Designing a nanobody against a Comamonas excisionase

The target is an excisionase from Comamonas, possibly one domain of it, and the binder is a nanobody. Every structure and outcome here comes from computation, not measurement.

Target sequence: MKQTETATAATRDTVRTDPGQEPSVDWVLAEKYEELTGVTPMAVHNRRRAGVWLDGKHCAVVARRLYVNIKEADKWIQSQISPRRLA

Starting nanobody: QVQLVESGGGSVQAGGSLRLSCAASGSTSRIYLVGWFRQAPGKEREGVAALLRKRGTQYYADSVKGRFTVSLDNAKNTVYLQMNSLKPEDTALYYCAALEDTPDLTGLDVDDWYWGQGTQVTVSA

The predicted pose of the binder on its target:
Amino acid sequence: MKQTETATAATRDTVRTDPGQEPSVDWVLAEKYEELTGVTPMAVHNRRRAGVWLDGKHCAVVARRLYVNIKEADKWIQSQISPRRLA
Amino acid sequence: QVQLVESGGGSVQAGGSLRLSCAASGSTSRIYLVGWFRQAPGKEREGVAALLRKRGTQYYADSVKGRFTVSLDNAKNTVYLQMNSLKPEDTALYYCAALEDTPDLTGLDVDDWYWGQGTQVTVSA
């Protein structure tokens, strides 16, 4: 199940040439994401380390700060309630 | 420890409405996502609707979008599912579910959610 990360950086030819390319309104510090949602920065970090959240898509480290893309995080949550995720 | 108790299920004619309630008790402060899932006989359990507790963002399965509305009363720790324009295909056991944020968890595996016991919804043609 966890290895269906297949969504790893390897799928991946979604190579980001400019990590700051997304509009800044979509990207917030992990601490701000916690303020908005209750999800802690440690949980974000662990999702990133496990490959569940991908750099350049759901999260990014810029200048040693961890950021979350709110829109991509929302899409991920939507996907997690699907029947396939429960099976 | 979180305990979830559903109510509001029952039988209704197609086109009718029902409102499900799910009361949460226990240590609820870390719950960030709440929602409703359903399982029809012979089918896999599927997500119906969910709500991000603090922000209020709502998520819906395509099959119920526009007909069902999820909402939350934080003062009562109760999540609701308003089901309108019900169809026979909506017949299922409906489960309330809640997810805590824990630093050790990376995904939304079924074992990571708290689940209620379910409430039956039956829609007659």

The target's site spans helices and loops, with hydrophobic residues (Val39, Trp76, Ile77, Ile81) among polar ones (Thr40, Asn46, Arg47, Asp74, Gln78). Both chains are numbered sequentially, without an antibody scheme. Substitutions are always in the binder, and each design is compared with the parent, the best so far.

What do Leu52→Phe and Gly107→Phe do together?

Prediction: The design is expected to be a weaker binder. In the parent, Leu52 in CDR2 packs against target Thr37, and Gly107 in CDR3 grazes target Trp76. The variant has no reliable pose, so neither ring can be singled out.

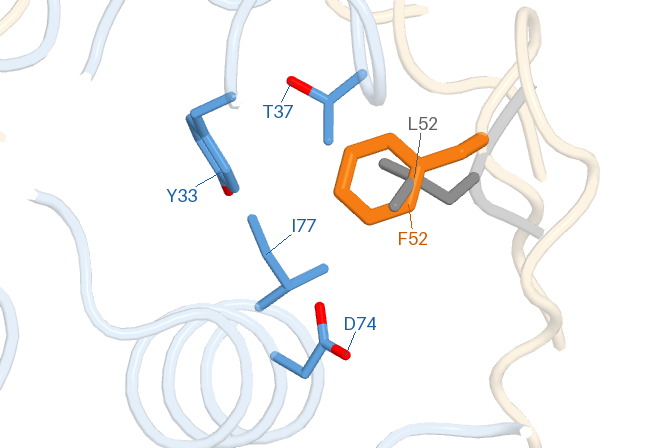
Leu52→Phe with target Tyr33, Thr37, Asp74 and Ile77; old side chains are gray, new ones orange and target residues blue. The close-ups each come from a single predicted structure, whose polar contacts are dashed; a bond that most other predictions lack is treated as absent in the text.

How does Leu108→Asp fare?

Prediction: Predicted affinity is lower. This CDR3 leucine rests against target Trp76 and Gln80. No dependable pose emerges, but a small charged group probably suits the indole ring poorly.

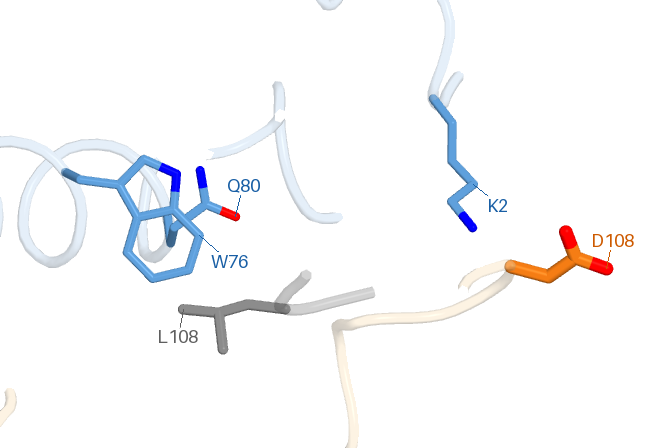
Leu108→Asp laid onto the parent's pose, with target Lys2, Trp76 and Gln80.

What about Leu33→Met, Tyr59→Asn and Thr106→Ser?

Prediction: The calculation strongly disfavors them. Leu33 in CDR1 packs on target Ile77, and Thr106 in CDR3 on target Asn46 and Arg47. Tyr59 in CDR2 hydrogen-bonds to target Asp74 and lies against Asp74, Ile77 and Gln78. Three contact points change at once, and the resulting pose is uncertain.

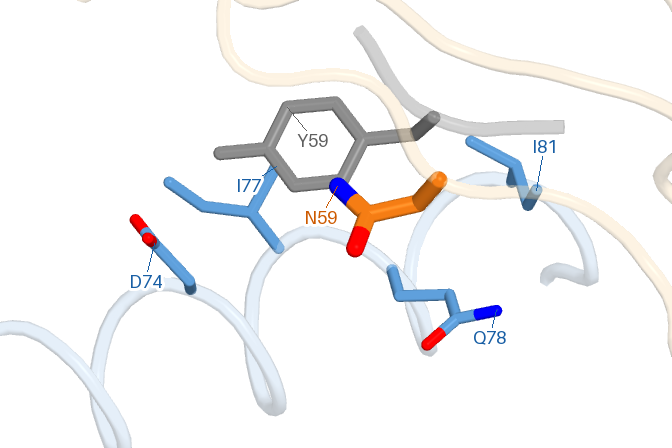
Tyr59→Asn with target Asp74, Ile77, Gln78 and Ile81.

What follows from Asp101→Leu in CDR3?

Prediction: The modelled interaction gets much stronger, and this becomes the parent. Aspartate touched target Val39 and hydrogen-bonded to Thr40. Leucine gives up those bonds and packs on target Gly38 and Val39, while binder Leu108 gains target Ile77. The patch seems to reward a nonpolar side chain, perhaps because a carboxylate is costly to strip of water.

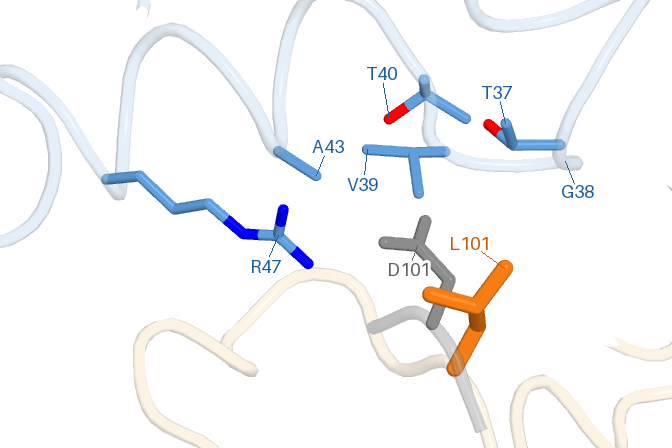
Asp101→Leu with target Gly38, Val39 and Thr40.

How do Thr57→Ser and Tyr59→Val in CDR2 compare?

Prediction: The design is inferior by the score. Either residue at 57 only brushes target Asp74. Val59 still touches target Asp74 and Gln78 but loses the hydrogen bond and the packing on Ile77 and Ile81. Other contacts rearrange too, though the missing tyrosine is the likelier cause.

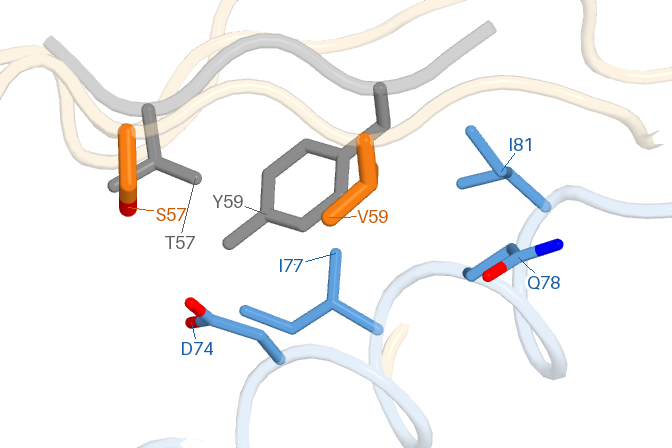
Tyr59→Val and Thr57→Ser with target Asp74, Ile77, Gln78 and Ile81.

What happens with Arg55→His and Leu108→Ala?

Prediction: Predicted affinity is far lower. His55 in CDR2 keeps contact with target Leu36 but loses arginine's salt bridge to Asp74. The pose shifts, and Ala108 leaves target Trp76, Ile77 and Gln80 for Asn46. Either loss could matter.

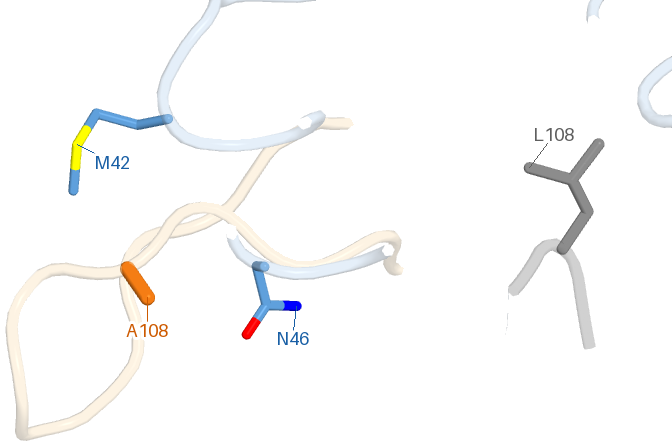
Leu108→Ala with target Met42 and Asn46, the old binder laid onto the new pose.

What is the effect of Leu101→Phe with Gly107→Tyr?

Prediction: This is expected to be a stronger binder, and it becomes the parent. Phe101 keeps target Val39 and trades Gly38 for Thr40 and Ala43, while Tyr107 reaches target Val52. Binder Leu105 and Leu108 gain backbone hydrogen bonds to target Arg47 and Gln80, though binder Tyr32 loses its bond to Arg47. Broader packing may explain the pair's gain.

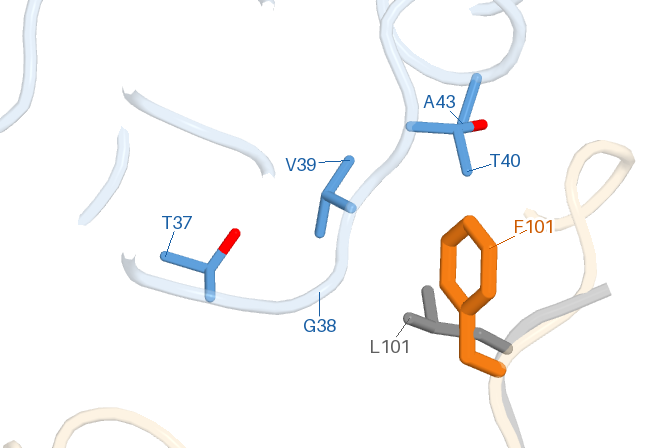
Leu101→Phe with target Gly38, Val39, Thr40 and Ala43.

How do Val34→Tyr, Leu52→Met and Pro103→Asp fare?

Prediction: The calculation favors them, and all three are carried forward. Position 34 in CDR1 has no steady target contact either way, and Met52 packs on target Thr37 as leucine did. Asp103 in CDR3 keeps the backbone bond to target Asn46, adding a hydrogen bond to Thr40 and packing on Met42. These additions are a plausible, unproven source of the gain.

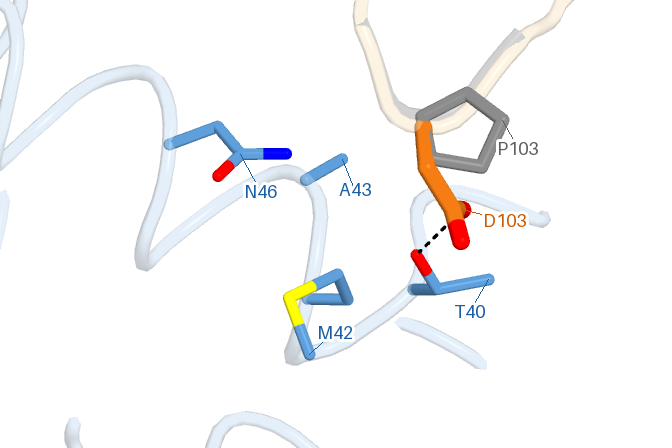
Pro103→Asp with target Thr40, Met42 and Asn46.

What do Leu33→Lys, Asp104→Gly and Leu105→Arg do?

Prediction: The modelled interaction gets much weaker. In the parent, Leu33 touches target Ile77, Asp104 skims target Asn46, and Leu105's backbone bonds to target Arg47. A charge beside Ile77 or a looser CDR3 could hurt, but there is no trustworthy pose to check.

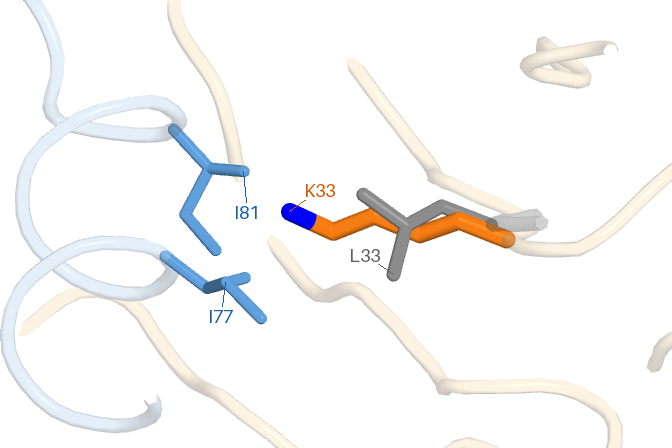
Leu33→Lys laid onto the parent's pose, with target Ile77 and Ile81.

What about Tyr59→Asp, Thr106→Ile and Tyr107→Phe?

Prediction: The design is far inferior by the score. Asp59 retains only target Gln78 and may be repelled by Asp74. Ile106 moves from target Asn46 and Arg47 to Ala50 and Val52, while Phe107 stays on Val52. Backbone bonds to target Gln78 and Gln80 disappear, although binder Arg55 gains a salt bridge to Asp74.

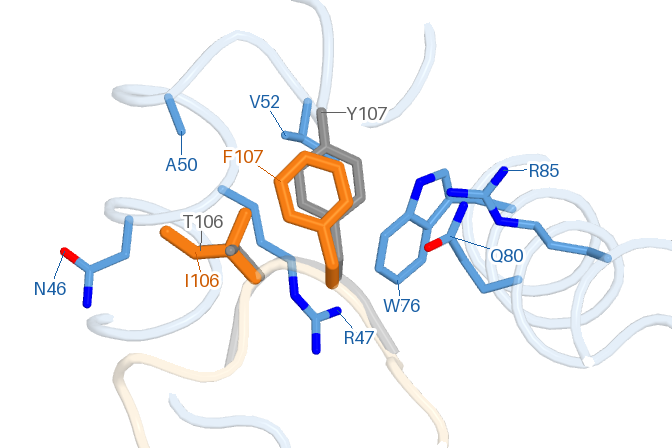
Thr106→Ile and Tyr107→Phe with target Asn46, Arg47, Ala50 and Val52.

How do Leu33→Met, Tyr59→Lys and Asp104→Glu compare?

Prediction: A much weaker binder is expected. Position 104 had little contact to lose, but Leu33 and Tyr59 both packed on target Ile77. Lysine could in principle pair with target Asp74, yet no convincing pose forms.

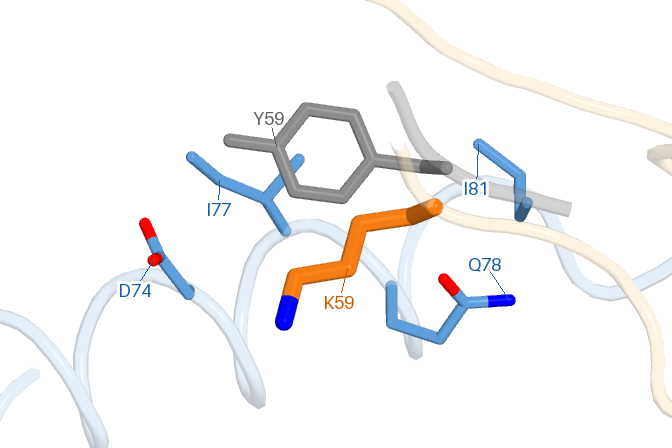
Tyr59→Lys with target Asp74, Ile77, Gln78 and Ile81.

What does Tyr107→Glu do alone?

Prediction: Predicted affinity is about the same, and the parent stays. Glutamate leaves target Val52 and only brushes Trp76, Gln80 and Arg85, while binder Thr106 picks up target Ala50. The tyrosine's packing appears dispensable.

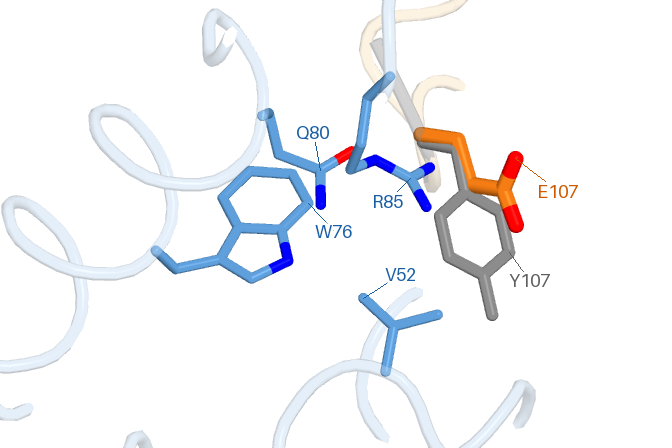
Tyr107→Glu with target Val52, Trp76, Gln80 and Arg85.

What follows from Tyr59→Glu with Thr102→Val?

Prediction: The pair is heavily disfavored by the calculation. Position 102 in CDR3 grazes target Ala43 either way. Glu59 keeps no steady target contact, so losing the ring and its bond to target Asp74 is the probable cause.

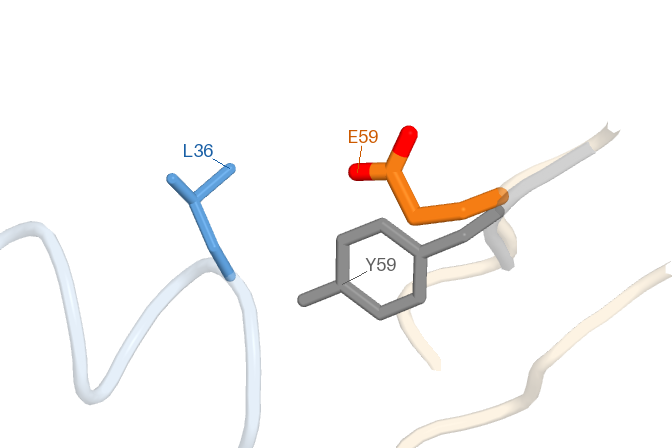
Tyr59→Glu with target Leu36, the old binder laid onto the new pose.

How does Tyr107→Thr fare?

Prediction: The modelled interaction is essentially unchanged, and the parent stays. Threonine gives up target Val52 and skims Trp76 and Gln80. Binder Thr106 gains target Ala50, and binder Glu46 loses target Pro83. This tolerance suggests that Phe101 mattered more when it arrived with Tyr107.

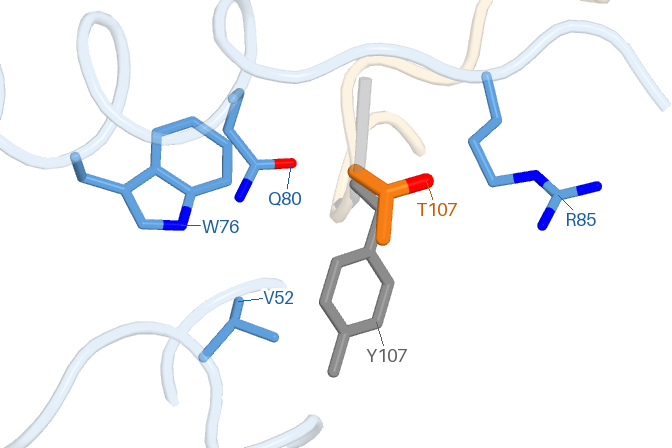
Tyr107→Thr with target Val52, Trp76 and Gln80.

What happens with Met52→Gln, Asp103→Pro and Leu108→Ile?

Prediction: Predicted affinity is much lower. Gln52 still touches target Thr37, and Ile108 keeps target Trp76 and Gln80. Pro103 holds the backbone bond to target Asn46 but loses Thr40 and Met42. That is the clearest loss, though polarity at 52 or branching at 108 may contribute.

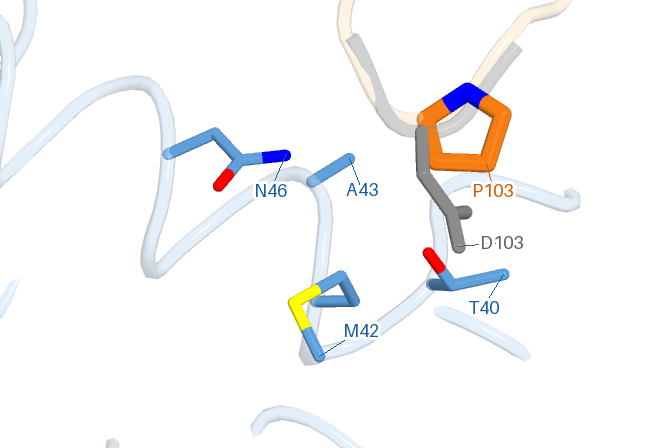
Asp103→Pro with target Thr40, Met42 and Asn46.

What do Asp104→Tyr, Tyr107→Glu and Val110→Glu do in CDR3?

Prediction: The design is about level with the parent by the score and is not kept. Positions 104 and 110 still only graze target Asn46 and Leu86, respectively, and Glu107 here packs on target Val52 as tyrosine did. All three seem peripheral.

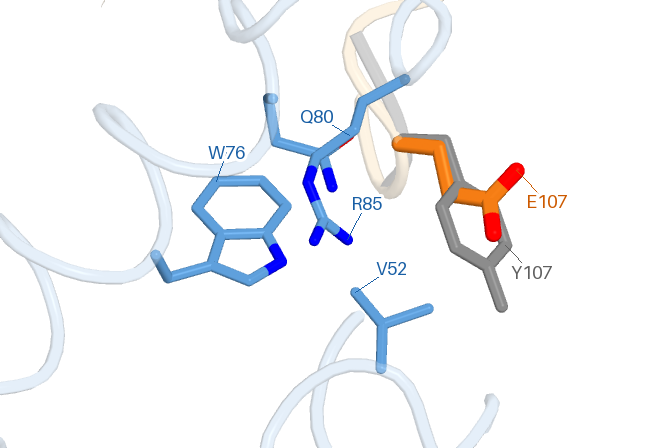
Tyr107→Glu with target Val52, Trp76, Gln80 and Arg85.

The best design carries Val34→Tyr, Leu52→Met, Asp101→Phe, Pro103→Asp and Gly107→Tyr. Its interface is modelled with confidence, and it is expected to be a much stronger binder than the start.

Final nanobody: QVQLVESGGGSVQAGGSLRLSCAASGSTSRIYLYGWFRQAPGKEREGVAALMRKRGTQYYADSVKGRFTVSLDNAKNTVYLQMNSLKPEDTALYYCAALEFTDDLTYLDVDDWYWGQGTQVTVSA

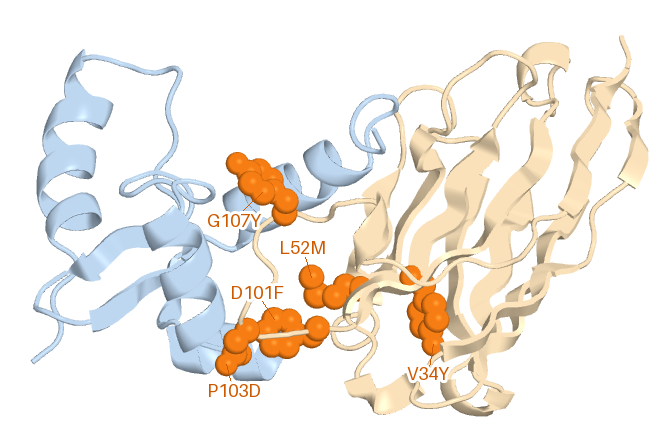
The final complex, with the target pale blue, the binder pale orange and side chains that differ from the start as orange spheres.

The predictions favor a large nonpolar side chain at binder position 101, against target Val39, and more tentatively Asp103 bonding to target Thr40. On the target's Asp74–Ile81 stretch, they favor keeping binder Tyr59 for its ring and hydroxyl, with leucines at 33 and 108. Every design replacing one of those three fares worse, though only Leu108→Asp is tested alone. Leucine or methionine suits binder position 52, and Arg55 and Thr106 are safest retained. Position 107 accepts varied side chains, and 104 and 110 appear to do so too. The main things to avoid are a carboxylate at 101 or 108 and small or charged replacements for Tyr59.